# Editing a minibinder against a DUF3558 domain-containing protein

The target was a DUF3558 domain-containing protein from Microbacteriaceae.

Target sequence: MTTALTVSGCSGNTTDPSDAKESIVDLVEESTTAVGGEWTLYRGPAAEVCEQPGGGKGAHFVYILEREGADGPTPAADISTVEELWKSKGITTERFQSGSADPLTGVNGRGGPVTTVGFDAYPQGYTMTGISKCSDGDVKELRREE

Starting binder sequence: DDEDKEERFQALLARFMGARRAREKYNELLEKYPLEGEAERAMLMFLRVYGDIIPNPDEFVKEMRRIIREQ

A model of the two together, with the target as the first chain:
Amino acid sequence: MTTALTVSGCSGNTTDPSDAKESIVDLVEESTTAVGGEWTLYRGPAAEVCEQPGGGKGAHFVYILEREGADGPTPAADISTVEELWKSKGITTERFQSGSADPLTGVNGRGGPVTTVGFDAYPQGYTMTGISKCSDGDVKELRREE
Amino acid sequence: DDEDKEERFQALLARFMGARRAREKYNELLEKYPLEGEAERAMLMFLRVYGDIIPNPDEFVKEMRRIIREQ
């Protein structure tokens, strides 16, 4: 007998930890592939505690890659590429420019299949950040498996 | 526990200021101040020393306080 019961919960979104992890890893890697170049690991994918929408604690995954920066018009073009990709995934994007003497430029994304994604593109370095949806996993258990 | 907070703080720094600058500034802080094993104090000192160069500082402080509280 198959015991896979689908519970039709009111407005609840329960995300399995392995699906959340795979989703954010795949998106970050698709994003870095779209930009190109050689990316190196900065962090993760690493489980961290998060608050689920209905309360209670869960686990989301943080994944961060970095690359050498670029000069000229290249950072702006790369930001446009990433923004278009994220919009095609149903992610709401917002460009930013912050700092004063050496401003950081990029694009942030929220919603859709992620909690947050971010891409910084400027001559000193590129950073691609992904934060998955909050899953119903237990961070202590997930960290033991690593 | 302090190592977990340190890793989360460094990830937060990378998110707001980029991975390279985050790593460089955090290492500079630790060279100037004996803050190893003192994650919360390191976070607060970082804000004091480098707060001027952190983009979106209100959101950064909000997230930093979350890391501190989740002890």

All structures here were computed models, and all binding outcomes were predictions drawn from them, not measurements.

## The binder's first two helices and its loop contacts

Applied to the starting binder, which served as the first parent sequence, Phe16Leu with Arg20Lys was predicted to be detrimental to binding. Binder Phe16 had only grazed target Leu104, while Arg20 had hydrogen-bonded to the backbone of target Gln124. The shorter lysine may have missed that bond, but the mutant could not be placed reliably, so its contacts were unknown.

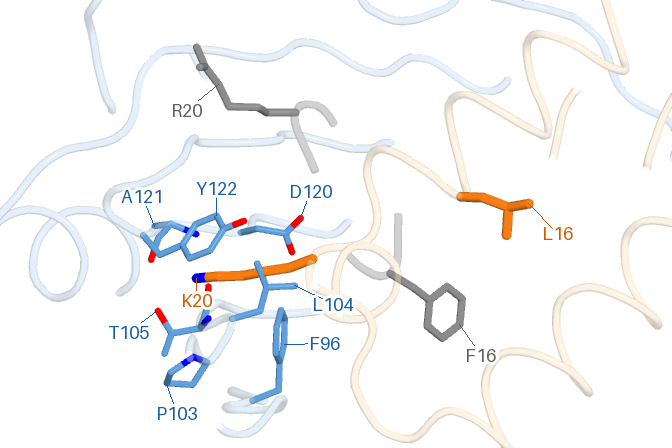
Arg20Lys and Phe16Leu are overlaid on the parent pose near target Leu104, Asp120 and Tyr122, with old side chains gray, new ones orange and target residues blue. In every panel, a dashed line is a polar contact in that particular model; some don't hold up in repeat predictions, and the text doesn't count them.

Following Gln10Met, Arg15Trp, Ala19Val and Arg21Leu, predicted binding was greatly reduced. Binder Ala19 had nestled against target Tyr42 and Glu66, with a backbone hydrogen bond to target Thr127, and binder Arg15 had rested on target Ile131. Larger side chains may have crowded these sites, while leucine could not replace Arg21's bond to the backbone of target Asp102. No dependable pose emerged.

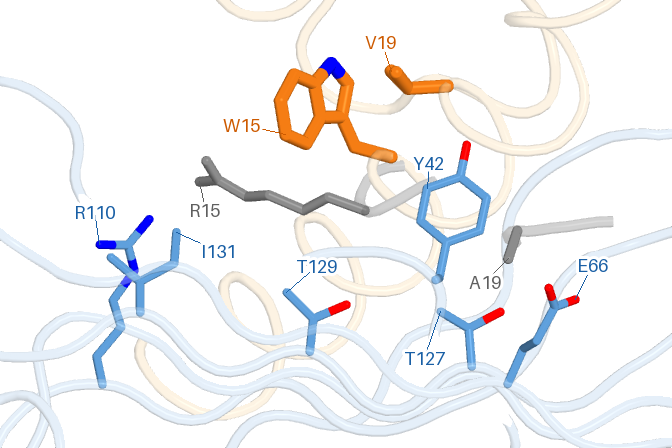
Arg15Trp and Ala19Val are overlaid on the parent pose near target Tyr42, Glu66, Arg110 and Ile131.

The Glu7Gln and Pro55Met mutant seemed to have about the same modelled affinity as the parent sequence, which was retained. Binder Glu7's salt bridge to target Arg43 dwindled to a light touch. In a binder loop, Met55 kept proline's contacts with target Ser98 and Leu104 and also reached target Phe96. The loss and gain may have cancelled, or neither mattered much.

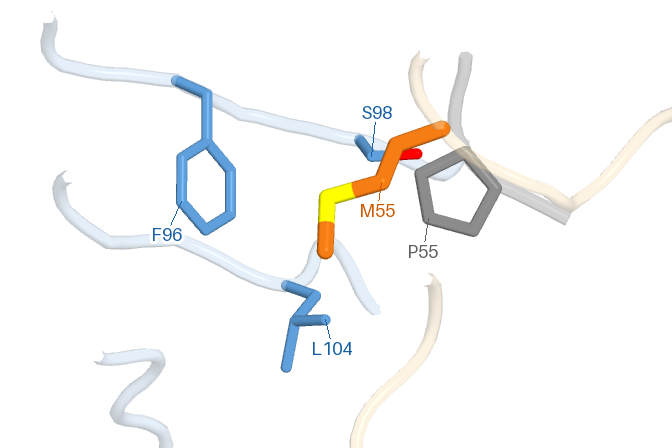
Pro55Met is shown with target Phe96, Ser98 and Leu104.

When it came to Gln10Tyr, Ala11Leu, Ala19Ser and Arg23Asn, predicted binding got much worse, with no settled pose. Neutral asparagine could not reproduce binder Arg23's salt bridge to target Glu66. Leucine may also have been too large where binder Ala11 had brushed target Tyr42, Arg43 and Ile64.

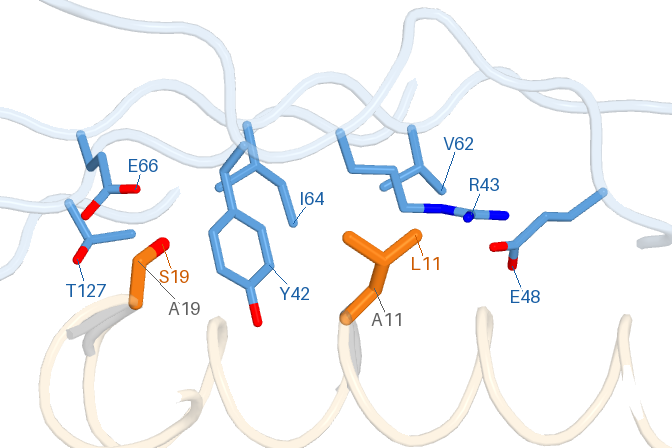
Ala19Ser and Ala11Leu are overlaid on the parent pose near target Tyr42, Arg43, Ile64 and Glu66.

For Gln10Asp with Arg21Glu, the prediction was greatly weakened binding. Binder Gln10 had made a backbone hydrogen bond to target Tyr42, and Arg21 had lain against target Tyr122 while bonding to target Asp102. An acid beside that aspartate would plausibly be repelled, although no trustworthy pose was available to show it.

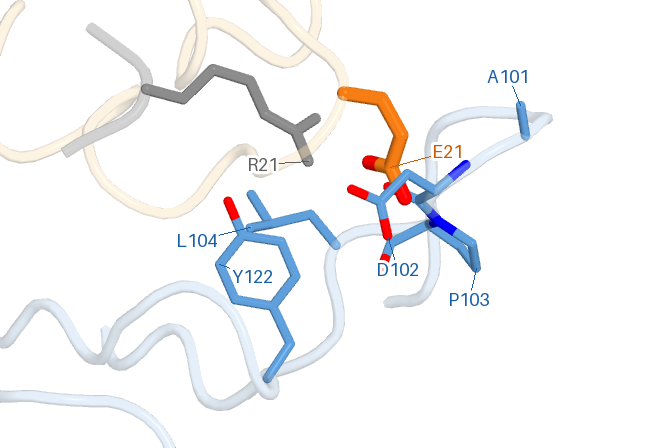
Arg21Glu is overlaid on the parent pose near target Asp102, Leu104 and Tyr122.

Against the parent sequence, the mutant with Gln10Glu, Arg20Glu, Arg21Glu and Glu31Arg was computed to bind worse, and its placement was uncertain. Binder Glu31 had lacked a steady partner, but glutamates at 20 and 21 could not donate the arginines' hydrogen bonds to the target backbone. The contacts did not explain why this drop was milder than the preceding one.

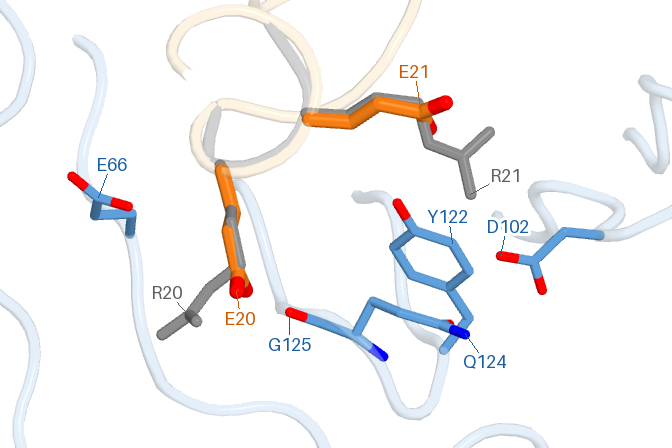
Arg21Glu and Arg20Glu are overlaid on the parent pose near target Asp102, Tyr122 and Gln124.

Together, Asp4Asn, Arg8Tyr, Arg20Leu and Pro55Ile were predicted to be highly detrimental to binding. In the binder's first helix, Asp4 had paired with target Arg143 and Arg8 with target Glu48. Neutral replacements could sustain neither salt bridge, which may have contributed, but the mutant gave no reliable complex to inspect.

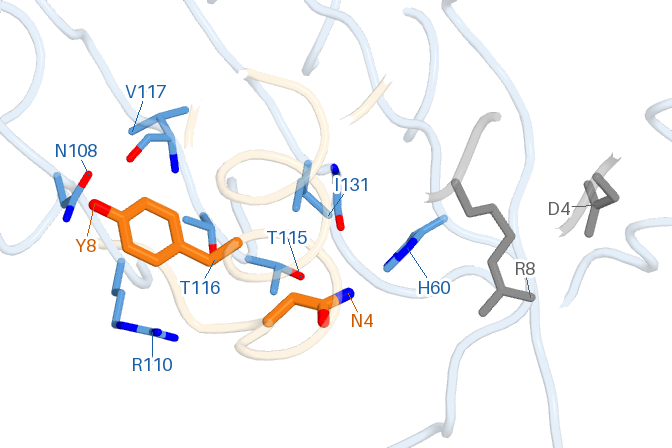
Arg8Tyr and Asp4Asn are overlaid on the parent pose, with target His60, Arg110 and Ile131 among the residues drawn.

Following Glu7Val, Arg15Lys, Arg23His and Glu70Gln, expected binding fell sharply and the pose became uncertain. Binder Glu7 and Arg23 had formed salt bridges with target Arg43 and Glu66, and Glu70 had leaned on target Val49. Losing Glu7's charge had been tolerated earlier, so the short, mostly neutral His23 was one reasonable suspect.

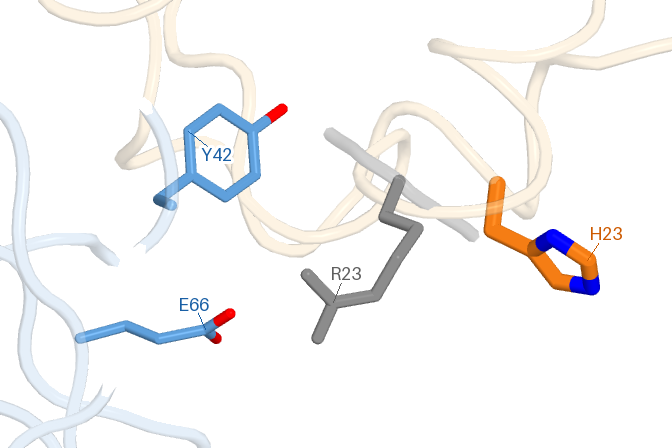
Arg23His is overlaid on the parent pose beside target Tyr42 and Glu66.

The modelled affinity of the Pro55Leu and Glu70Phe mutant appeared far lower, with no clear docking position. These binder loop positions had rested on target Ser98 and Leu104, and on target Val49, respectively. Because methionine had been tolerated at 55, leucine's branching or the aromatic ring at 70 seemed a likelier cause than losing proline alone.

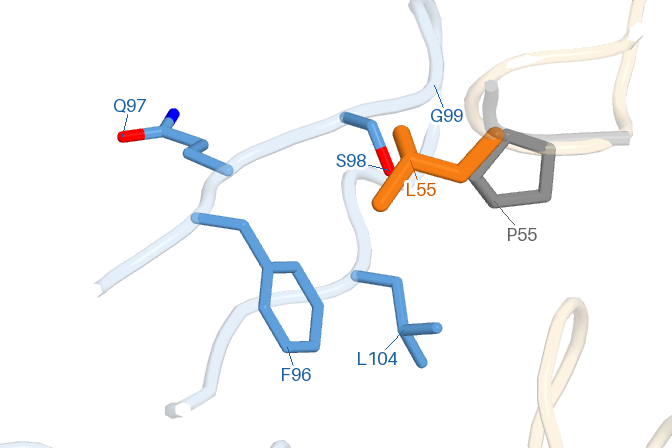
Pro55Leu is overlaid on the parent pose near target Phe96, Ser98 and Leu104.

## Around the target strand bearing Tyr42 and Arg43

With Ala11Ser and Arg66Lys, predicted binding got much better, and this mutant became the parent sequence. Where binder Ala11 had only skimmed the target, Ser11 hydrogen-bonded to target Arg43, adding a polar group with little bulk. Binder position 66, in the fourth helix, had no lasting contact before or after. Serine offered the visible explanation, though the edits were not tested separately.

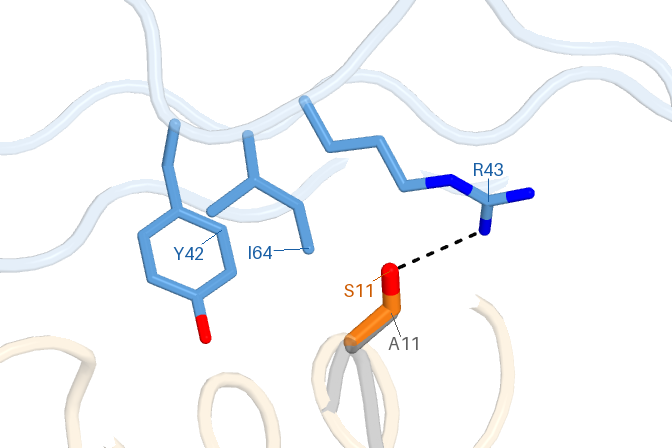
Ala11Ser is shown with target Tyr42, Arg43 and Ile64.

For Glu7Ala with Gly18Lys, the prediction was much weaker binding than that of the new parent sequence, without a credible pose. Binder Glu7 had by then only grazed target Arg43, whereas Gly18, in the loop between the first two helices, had made a backbone hydrogen bond to target Asp120. That turn may have needed glycine's flexibility and small size.

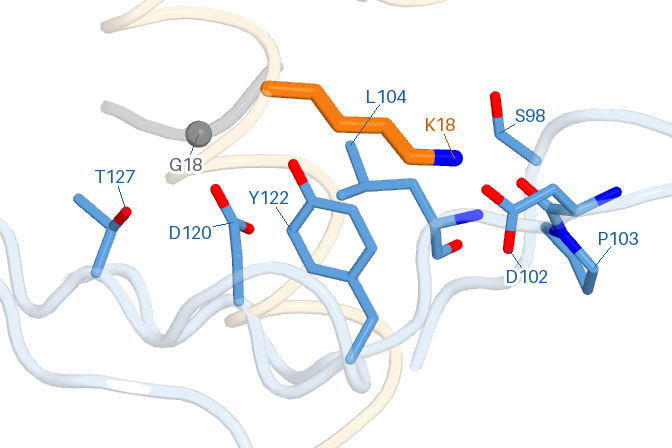
Gly18Lys is overlaid on the parent pose near target Leu104, Asp120 and Tyr122.

Compared with the parent sequence, Ala14Met with Arg23His was computed to bind far worse and could not be positioned with confidence. Binder Ala14 had sat against target Tyr42, perhaps leaving no room for methionine. Histidine again replaced the arginine that had paired with target Glu66, so either edit could have been responsible.

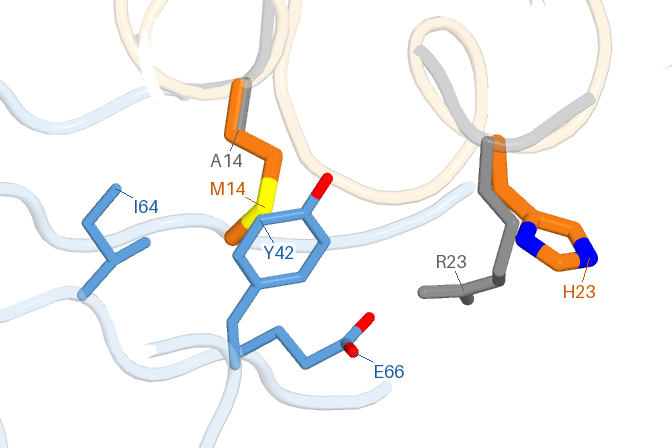
Ala14Met and Arg23His are overlaid on the parent pose near target Tyr42, Ile64 and Glu66.

Ala19Glu with Arg21Ser was predicted to harm binding severely, and its pose was unresolved. Glutamate at binder position 19 would bring bulk and negative charge up against target Glu66. Serine was probably too short to preserve Arg21's bond to the backbone of target Asp102.

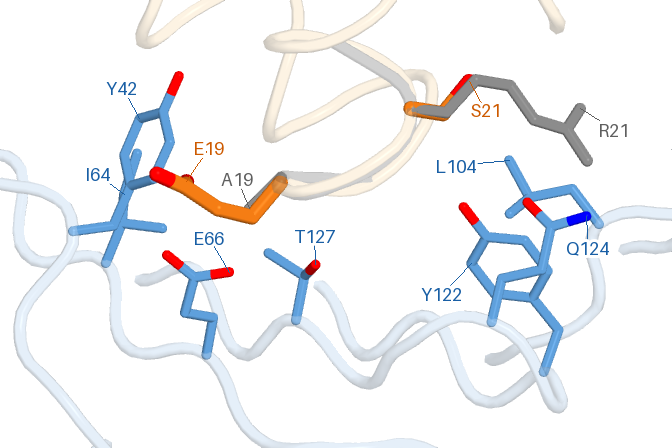
Ala19Glu and Arg21Ser are overlaid on the parent pose near target Tyr42, Glu66, Tyr122 and Thr127.

## Around target Arg110 and the Asp102 loop

After Arg15Gln, Phe16Tyr, Gly18Gln and Glu59Asp, expected binding was greatly reduced, with no convincing pose. Binder Arg15 had sat near the like-charged target Arg110, but had also lain against target Thr129 and Ile131. Any relief of repulsion may have been outweighed by poorer packing, the loss of binder Gly18, or a shorter reach from position 59, where glutamate had paired with target Arg110.

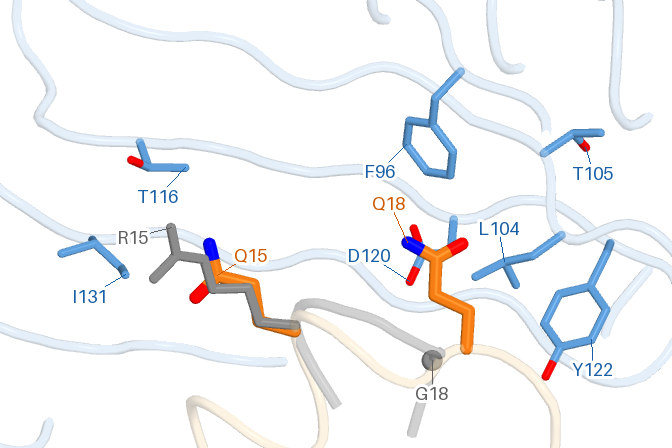
Arg15Gln and Gly18Gln are overlaid on the parent pose near target Leu104, Asp120 and Ile131.

The mutant carrying Asp4Glu, Glu6Arg, Arg21Lys and Ile53Leu appeared to have higher modelled affinity, and became the parent sequence. Binder Lys21 kept the hydrogen bond to the backbone of target Asp102 and added a salt bridge to its side chain. This may have outweighed the apparent costs: binder Glu4 scarcely reached target Arg143, formerly a salt-bridge partner, and Arg6 brought positive charge near target Arg43. Binder position 53 still had no steady contact, and no edit was tested alone.

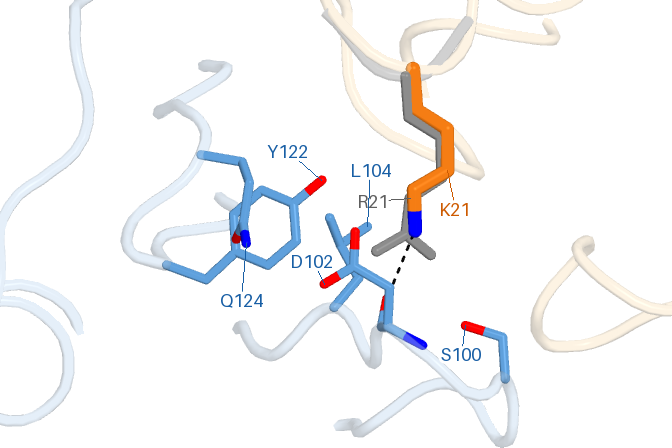
Arg21Lys is shown with target Asp102, Leu104 and Tyr122.

## The binder helices along the target's strands

As for Ser11Met with Met17Phe, predicted binding got far worse. Binder Ser11 had made only light contacts in this parent sequence, whereas Met11 pressed on target Arg43 and Ala46. Phe17 merely brushed target Leu104, as methionine had, along with target Asp120. Elsewhere, the salt bridges from binder Glu7 to target Arg143 and from binder Arg8 to target Glu48 disappeared, and Arg8 ended up near the like-charged Arg143. Added bulk may have displaced the first helix.

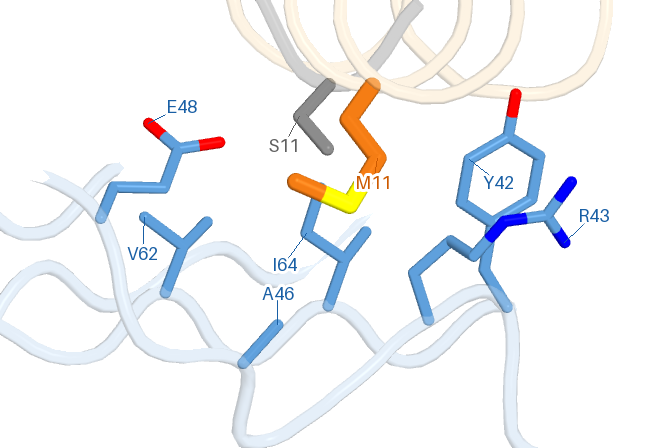
Ser11Met is shown with target Arg43, Ala46 and Glu48.

For Ala19Glu with Glu59Ala, the prediction was substantially weakened binding, with no reliable placement. Glutamate again replaced the small binder residue fitted against target Tyr42, Glu66 and Thr127, while alanine at 59 could not pair with target Arg110. Both changes plausibly worked against the target's charge pattern.

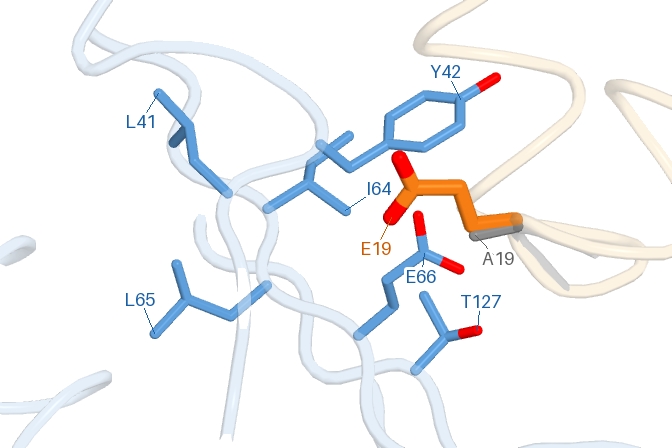
Ala19Glu is overlaid on the parent pose near target Tyr42, Glu66 and Thr127.

Set against the parent sequence, Ala22Gly with Asp52His was computed to bind better, and both edits were carried forward. Binder Ala22 had lightly touched target Tyr42, and Asp52, in the third helix, had grazed target Ser100. Neither replacement made a steady contact, so the contacts did not explain the gain.

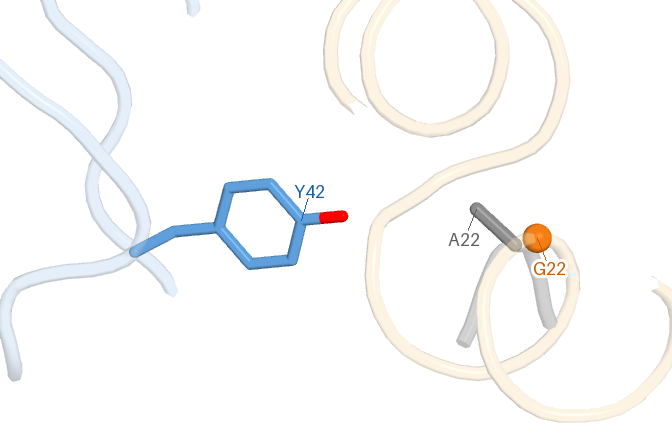
Ala22Gly is shown with target Tyr42.

Applied to this parent sequence, Ala14Phe with Lys21Glu was predicted to be strongly detrimental to binding, and left the pose undefined. Phenylalanine probably overfilled the space where binder Ala14 had met target Tyr42 and Ile64. Glutamate reversed the charge of Lys21, which had paired with target Asp102 while lying along target Leu104 and Tyr122.

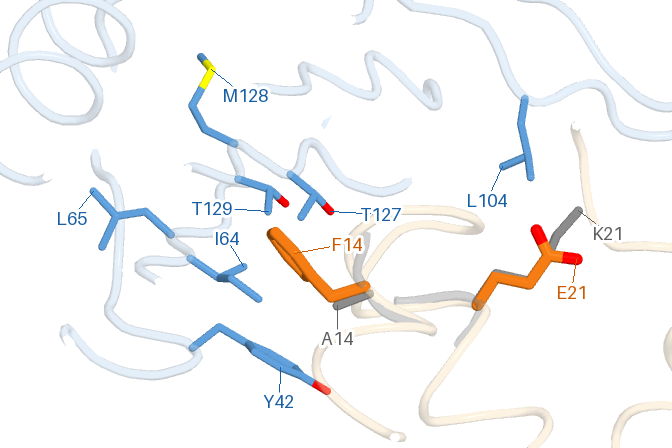
Ala14Phe and Lys21Glu are overlaid on the parent pose near target Tyr42, Ile64 and Leu104.

## The whole interface

The best design was the Ala22Gly and Asp52His mutant, which also inherited Asp4Glu, Glu6Arg, Ala11Ser, Arg21Lys, Ile53Leu and Arg66Lys. It was predicted to bind far better than the starting binder, with a confidently modelled interface.

Final binder sequence: DDEEKRERFQSLLARFMGARKGREKYNELLEKYPLEGEAERAMLMFLRVYGHLIPNPDEFVKEMRKIIREQ

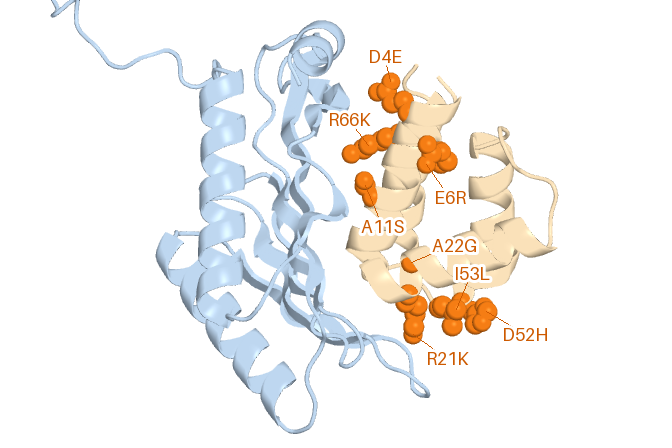
The final complex is shown with the target pale blue, the binder pale orange and side chains that differ from the start as orange spheres.

Because edits always came in groups, preferences at single positions remained inferences. The predictions favored small binder residues against the target's strands: serine at 11 to bond with target Arg43, alanines at 14 and 19 against target Tyr42, and glycine in the turn at 18. Proline or methionine at binder position 55 suited the patch around target Leu104.

Around these, they favored complementary charges. Binder Arg8, Arg20, Lys21 and Arg23 met target Glu48, Glu68, Asp102 and Glu66, respectively, while binder Glu7 and Glu59 met target Arg143 and Arg110. The binder changes to avoid, by these predictions, were bulky side chains at 11, 14, 18 or 19, acids at 19 to 21, and shorter, neutral replacements for Arg23.